We begin with a 69-residue helical minibinder that has no definite seat on its target: the model cannot place it with confidence. The target is the UPF0235 protein TPL01_18150 from Sulfuriferula, or possibly one domain of it.

Target sequence: MALTWFKTSGDSVQLFLHIQPGAKTTEIAGVHGDALKIRIAAAATEGKANAVLRTFIARTLGVSVRCVQIRSGEKGRRKILEIASLDDAAIQKLEQMGSGHGESA

Starting binder: SLSEEEIFQIVLKAVPGLVSDYAEKGKSREEVSRAFEYLVDFMKAQGVSERSIDDIRVTFDDLADASFN

Predicted starting complex, target first:
Amino acid sequence: MALTWFKTSGDSVQLFLHIQPGAKTTEIAGVHGDALKIRIAAAATEGKANAVLRTFIARTLGVSVRCVQIRSGEKGRRKILEIASLDDAAIQKLEQMGSGHGESA
Amino acid sequence: SLSEEEIFQIVLKAVPGLVSDYAEKGKSREEVSRAFEYLVDFMKAQGVSERSIDDIRVTFDDLADASFN
């Protein structure tokens, strides 16, 4: 079984994430073991980091925030997100997220 | 001029501060929601899509629920 930070199943994908709250900006920090590390510009309390994380993932993949659900780790830093209805373009974006190179002009 | 995406990111970045500032000042959930609706009006005037506005609304609601109850 190969280690990877995401797993596809039919039309959905599970993401295995390690969250670092309290950052100045929300950004991908790279793959660390079996998880993608993400810095979150929000305090670690009361679902604030979760709200910012869901939006960041949704915008990065081009899907609605409503398609991004936290399946496990609601209160912890290690989280499993489930994303419904991914198309090929969104899966390509997932692969790019793990490379450590977010492209911009 | 700012693109739709740039405007989206500016507003999204401002939402946590808006919520925390109102909560720290003892304002009500209703008051911060009213302030947020001004941001919605701004985004509409700038041509931000309804889908993008809905995404920010979900984010706002989550943050406000966490801060006010």

Every structure here, and every gain, loss or lack of change, is a computed estimate rather than a measurement. Edits are always in the binder, and each variant is compared with the template, the best design up to that point.

The first variant, E5K+F8Y+D54Y, is predicted to weaken binding. It puts a lysine and a tyrosine into helix 1 and another tyrosine into helix 3, removing negative charge from both. Neither version has a reliable placement, so contacts cannot explain the decline.

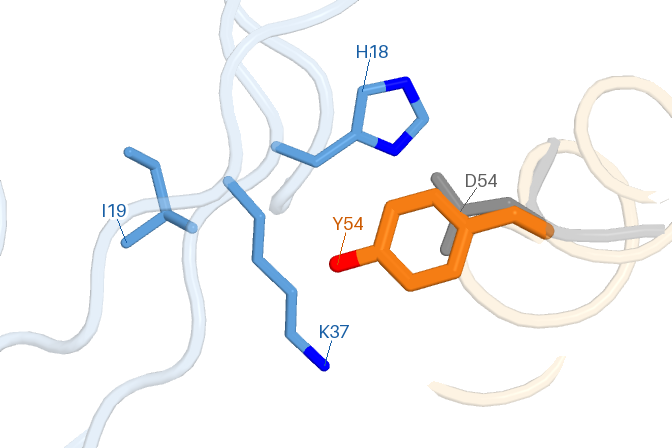
D54Y near target H18, I19 and K37, with the old binder laid onto the new pose, the old side chain gray, the new one orange and target residues blue. Only one of the repeated predictions is pictured each time, with dashes for its possible hydrogen bonds; the description keeps to bonds found in a majority of the models.

E4D+D21E+A35R is predicted to boost binding greatly, and it becomes the template. D4 in helix 1 only grazes target R59, while E21 in the same helix and R35 in helix 2 make no lasting contact, so the edited side chains do little to account for the gain.

We do now have a pose to read. From binder helix 1, E5 forms a salt bridge with target R59, and F8 rests against T55 and R59. From helix 3, S52 and D55 also engage R59, and D62 pairs with target R54. Acidic side chains are meeting an arginine-rich surface.

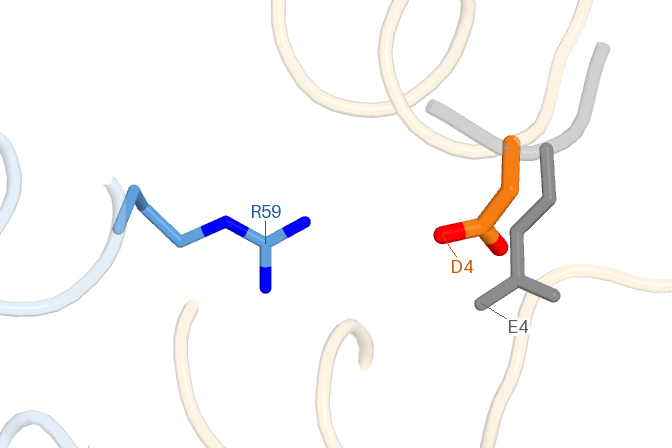
E4D beside target R59.

With F8L+R51V+V58M, the binder is far less likely to bind, by the model. Leucine replaces the ring lying on target T55 and R59. In helix 3, valine cannot make R51's hydrogen bond to the target G62 backbone, and methionine is longer than the valine nestled against target V65 and R66. The pose becomes uncertain, and any of these edits could be responsible.

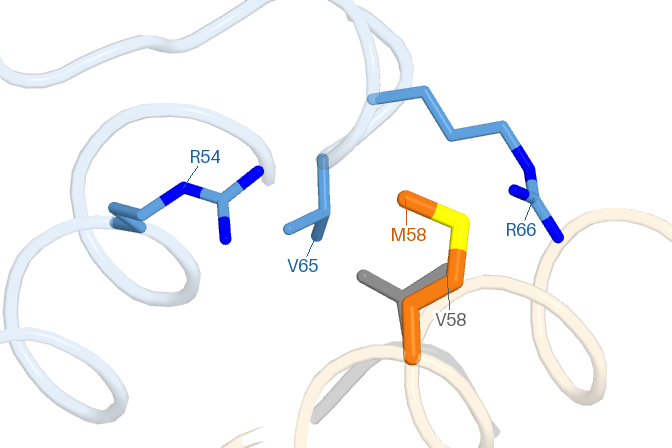
V58M near target R54, V65 and R66, with the variant laid onto the earlier pose.

F8L+D55S+D62N is predicted to weaken binding sharply. The aspartates that paired with target R59 and R54 are now neutral, and the binder settles elsewhere. S55 hydrogen-bonds to target R71 and S72, N62 lies along G76 to R78, and L8 has no stable partner. Those salt bridges may have helped hold the earlier orientation.

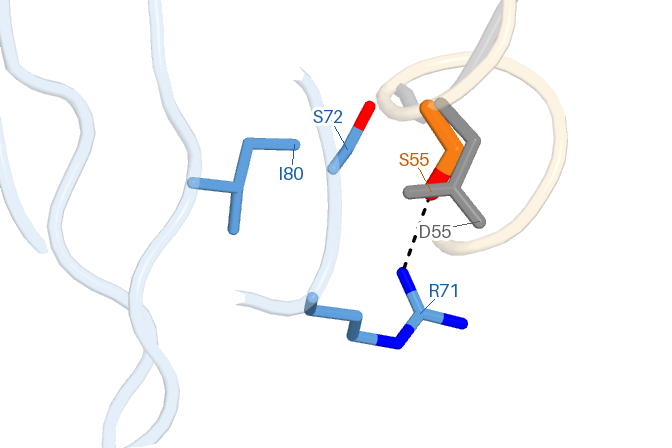
D55S near target R71, S72 and I80, with the old binder laid onto the new pose.

For F8I+S52D+S67N, the prediction is greatly diminished binding. I8 still touches target R59 but no longer T55. In helix 3, D52 turns a hydrogen bond with R59 into a salt bridge, and N67 hydrogen-bonds to target K48, which serine only brushed. However, binder D55 loses R59 and turns to target S64, while binder R51 lets go of G62 and S64. The new aspartate may compete with an existing partner for the same arginine.

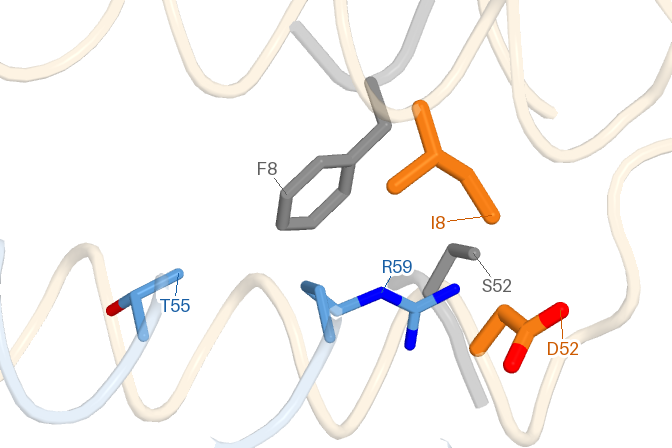
F8I and S52D beside target T55 and R59.

Next, E5K+L12I+V58I is much less likely to bind, by the model. Lysine puts a positive charge where E5 paired with target R59, so repulsion is a plausible cause. The isoleucines also reshape the side chains touching target T55, V65 and R66, and with the placement now unreliable we cannot separate these effects.

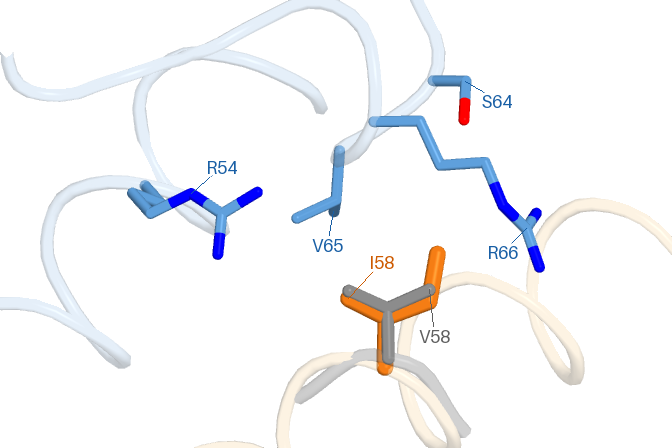
V58I among target R54, S64, V65 and R66.

F8Y+S52N+D55E is predicted to diminish binding substantially. Each edit looks conservative, but all enlarge residues surrounding target R59, and the pose is no longer well defined. D55 had reached both R59 and the target V65 backbone, an arrangement that may depend on length as well as charge.

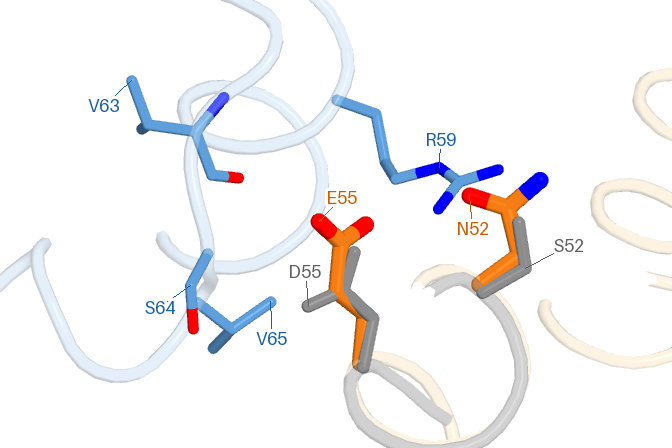
D55E and S52N near target R59, V63, S64 and V65, with the variant laid onto the earlier pose.

R51E+D62H+L63F, all in helix 3, is predicted to weaken binding severely. Glutamate cannot donate R51's hydrogen bond to the target G62 backbone, histidine lacks the negative charge that paired with target R54, and phenylalanine may crowd target K48 and A51, where leucine sat. The model finds no dependable placement.

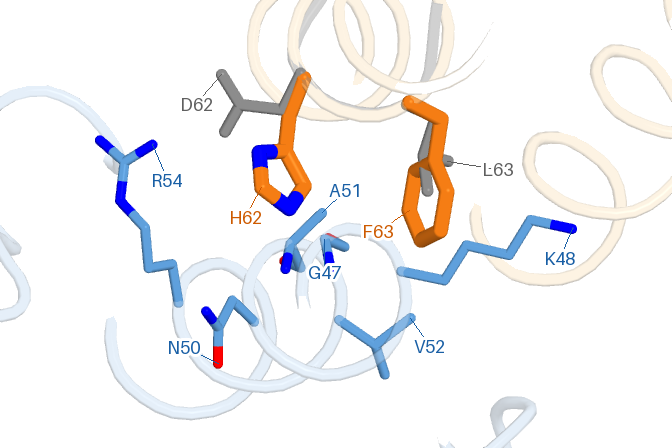
D62H and L63F near target K48, A51 and R54, with the variant laid onto the earlier pose.

E5Q on its own makes the design far less likely to bind, by the model. Glutamine is about the size of glutamate and can still hydrogen-bond, but it cannot form the salt bridge with target R59, and the pose becomes uncertain. Because the edit stands alone, this is good evidence that the charge at binder position 5 matters.

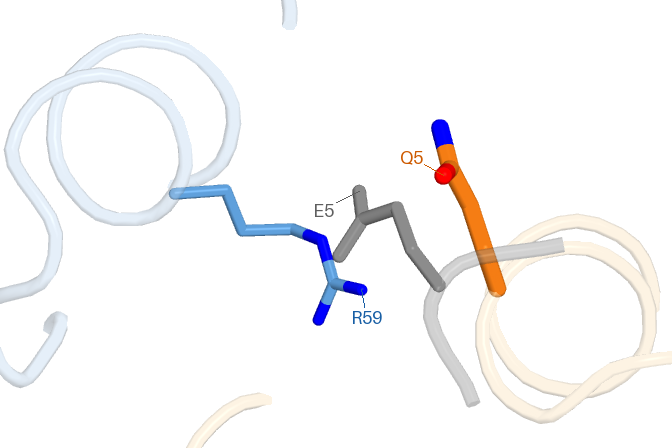
E5Q beside target R59.

With I10M+V58E+N69Q, predicted binding is again much weaker, and no clear pose emerges. Binder I10 in helix 1 and N69 at the chain's end had no regular partners, so suspicion falls on V58E. Glutamate might seem suited to target R66, but it also replaces a nonpolar contact with V65, and burying a charge there could be costly.

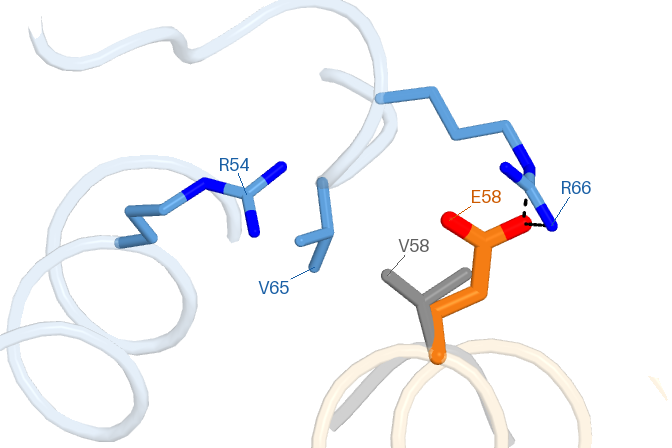
V58E near target R54, V65 and R66.

G17A+Y38G+V48S is predicted to strengthen binding, and this variant is the new template. The positions lie in helix 1, helix 2 and the following loop, and none holds a contact with the target before or after. Alanine generally favors a helix more than glycine does, but that is only a guess at a gain the contacts leave unexplained.

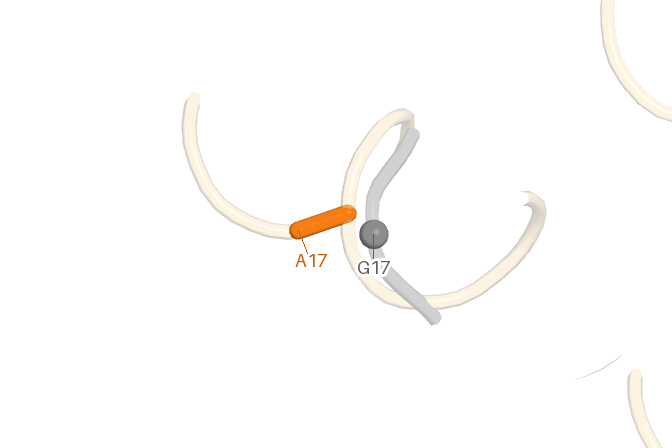
G17A, with no target residue close enough to draw.

F8V+S52H+A66L is predicted to diminish binding heavily. Valine offers target T55 and R59 much less surface than the ring did, and histidine is bulkier than the serine bonded to R59. In helix 3, A66 lay against target G47, an approach that may be too close for leucine. The placement turns unreliable.

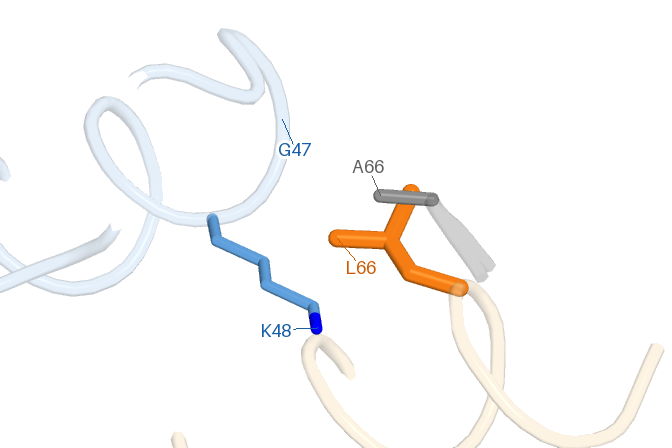
A66L beside target G47 and K48.

By the model, D55K+D62P+A66R is far less likely to bind, and it has no settled pose. Lysine reverses the charge facing target R59. Proline removes the salt bridge with target R54 and may distort helix 3, while arginine brings bulk and positive charge to the spot beside target G47.

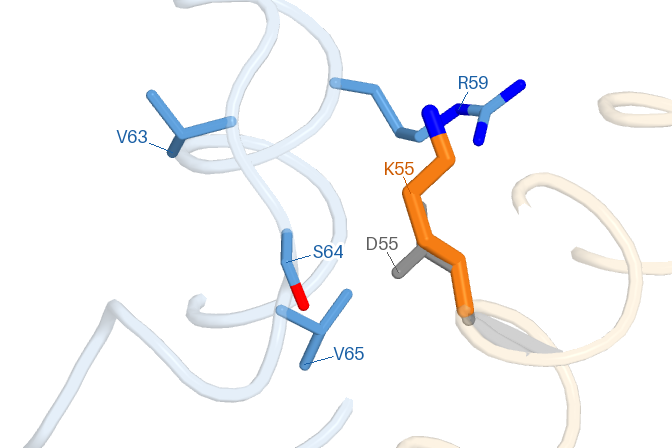
D55K near target R59, V63, S64 and V65, with the variant laid onto the earlier pose.

E5Q+F8Y+D55N is predicted to weaken binding drastically. The amides neutralize both of the acidic partners of target R59, tyrosine adds a hydroxyl to the ring beside it, and the model can no longer seat the binder. E5Q was very damaging alone on the previous template, so we learn little about the other edits.

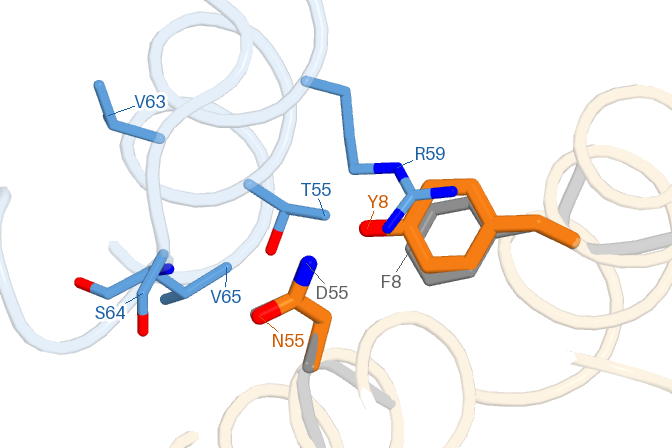
D55N and F8Y near target T55, R59 and V65, with the variant laid onto the earlier pose.

P16Q is predicted to boost binding, and we carry it forward as the template. The proline in helix 1 had no consistent contact, whereas glutamine hydrogen-bonds to the backbone of A41 in a target loop. Binder L12 loses its contact with target T55 in the process. The gain may come from the new bond, from a more regular helix without proline, or from both.

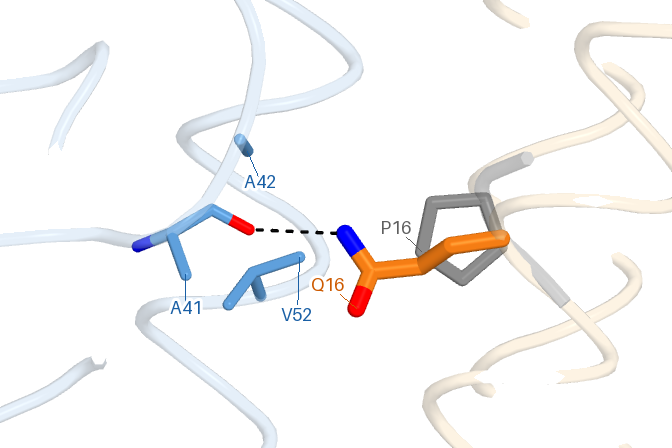
P16Q near target A41, A42 and V52.

E5V+D55E+S67G leaves the binder much less likely to bind, by the model. V5 gives up the salt bridge with target R59 and touches the target's terminal A105, and G67 loses a faint contact with K48. E55 stays paired with R59 but loses aspartate's hold on target V65.

Binder D4 now pairs with R59, and binder Q9 and Q16 pick up contacts with A105 and A42. Meanwhile binder R51 slips off target V63 and S64, and binder D54 loses its salt bridge with R66. Supplying R59 with acidic partners does not seem to be enough when helix 3 loosens its grip.

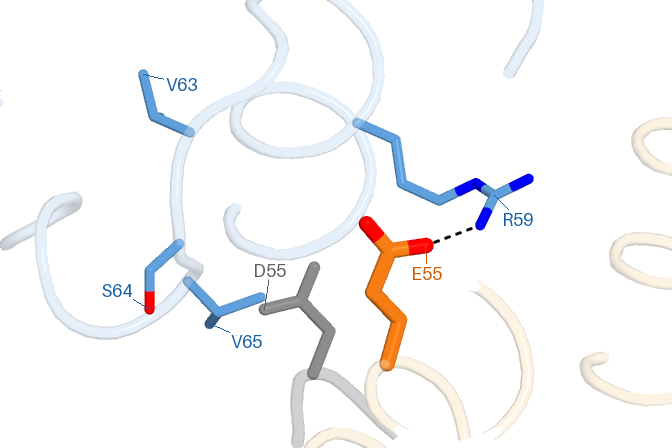
D55E beside target R59, V63, S64 and V65.

F8Y alone is predicted to leave binding essentially unchanged, so the template stays. Tyrosine still lies against target R59 and now hydrogen-bonds to T55, while binder T59 exchanges its own hydrogen bond to T55 for a packing contact. Binder L12 and Q16 also gain contacts with target T55 and V52. The hydroxyl seems to trade one bond for another, which suggests that the earlier losses involving F8Y owed more to its companion edits, although those templates differed.

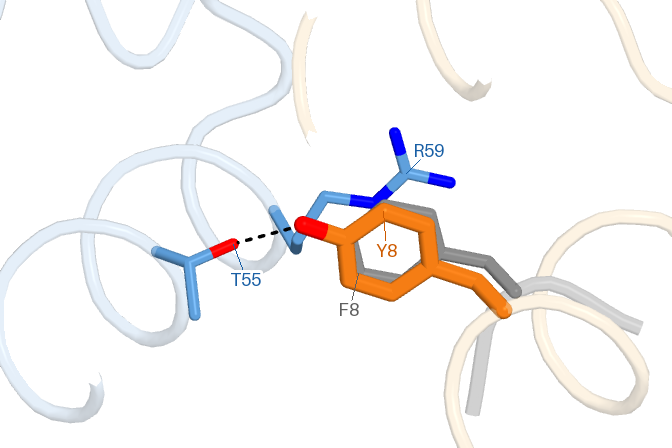
F8Y beside target T55 and R59.

The best design overall therefore carries E4D+P16Q+G17A+D21E+A35R+Y38G+V48S. It has a confidently modelled interface and is far more likely to bind than the starting design, by the model.

Final binder: SLSDEEIFQIVLKAVQALVSEYAEKGKSREEVSRRFEGLVDFMKAQGSSERSIDDIRVTFDDLADASFN

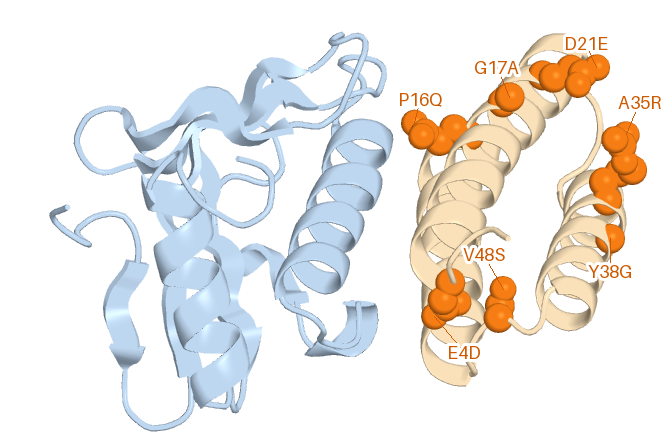
The final complex, with the target pale blue, the binder pale orange and the side chains that differ from the start as orange spheres.

So what does this target want? The predictions favor a binder that lays helices 1 and 3 across the surface from target G47 to R66 and meets its arginines with well-placed acids. At the center is target R59, held by binder E5, S52 and D55. The evidence is firmest for a negative charge at position 5. At 55, a short aspartate also reaches the target V65 backbone. Binder D54 and D62 complete the pattern by pairing with target R66 and R54.

Around those charges, the predictions favor an aromatic ring at binder position 8, either phenylalanine or tyrosine, and glutamine over proline at 16, where it reaches the target A41 backbone. Along helix 3, the favored design keeps R51 against target G62 to S64 and T59 bonded to target T55, with nonpolar V58, L63 and A66 lying close against the surface.

The changes to avoid are neutralizing or reversing the acids that face arginines, crowding target R59 at binder position 52, replacing the ring with an aliphatic side chain, and enlarging the nonpolar contacts on helix 3. Apart from the charge at position 5, these cautions rest on edits made in combination, so they describe patterns in the predictions rather than the effect of any one residue.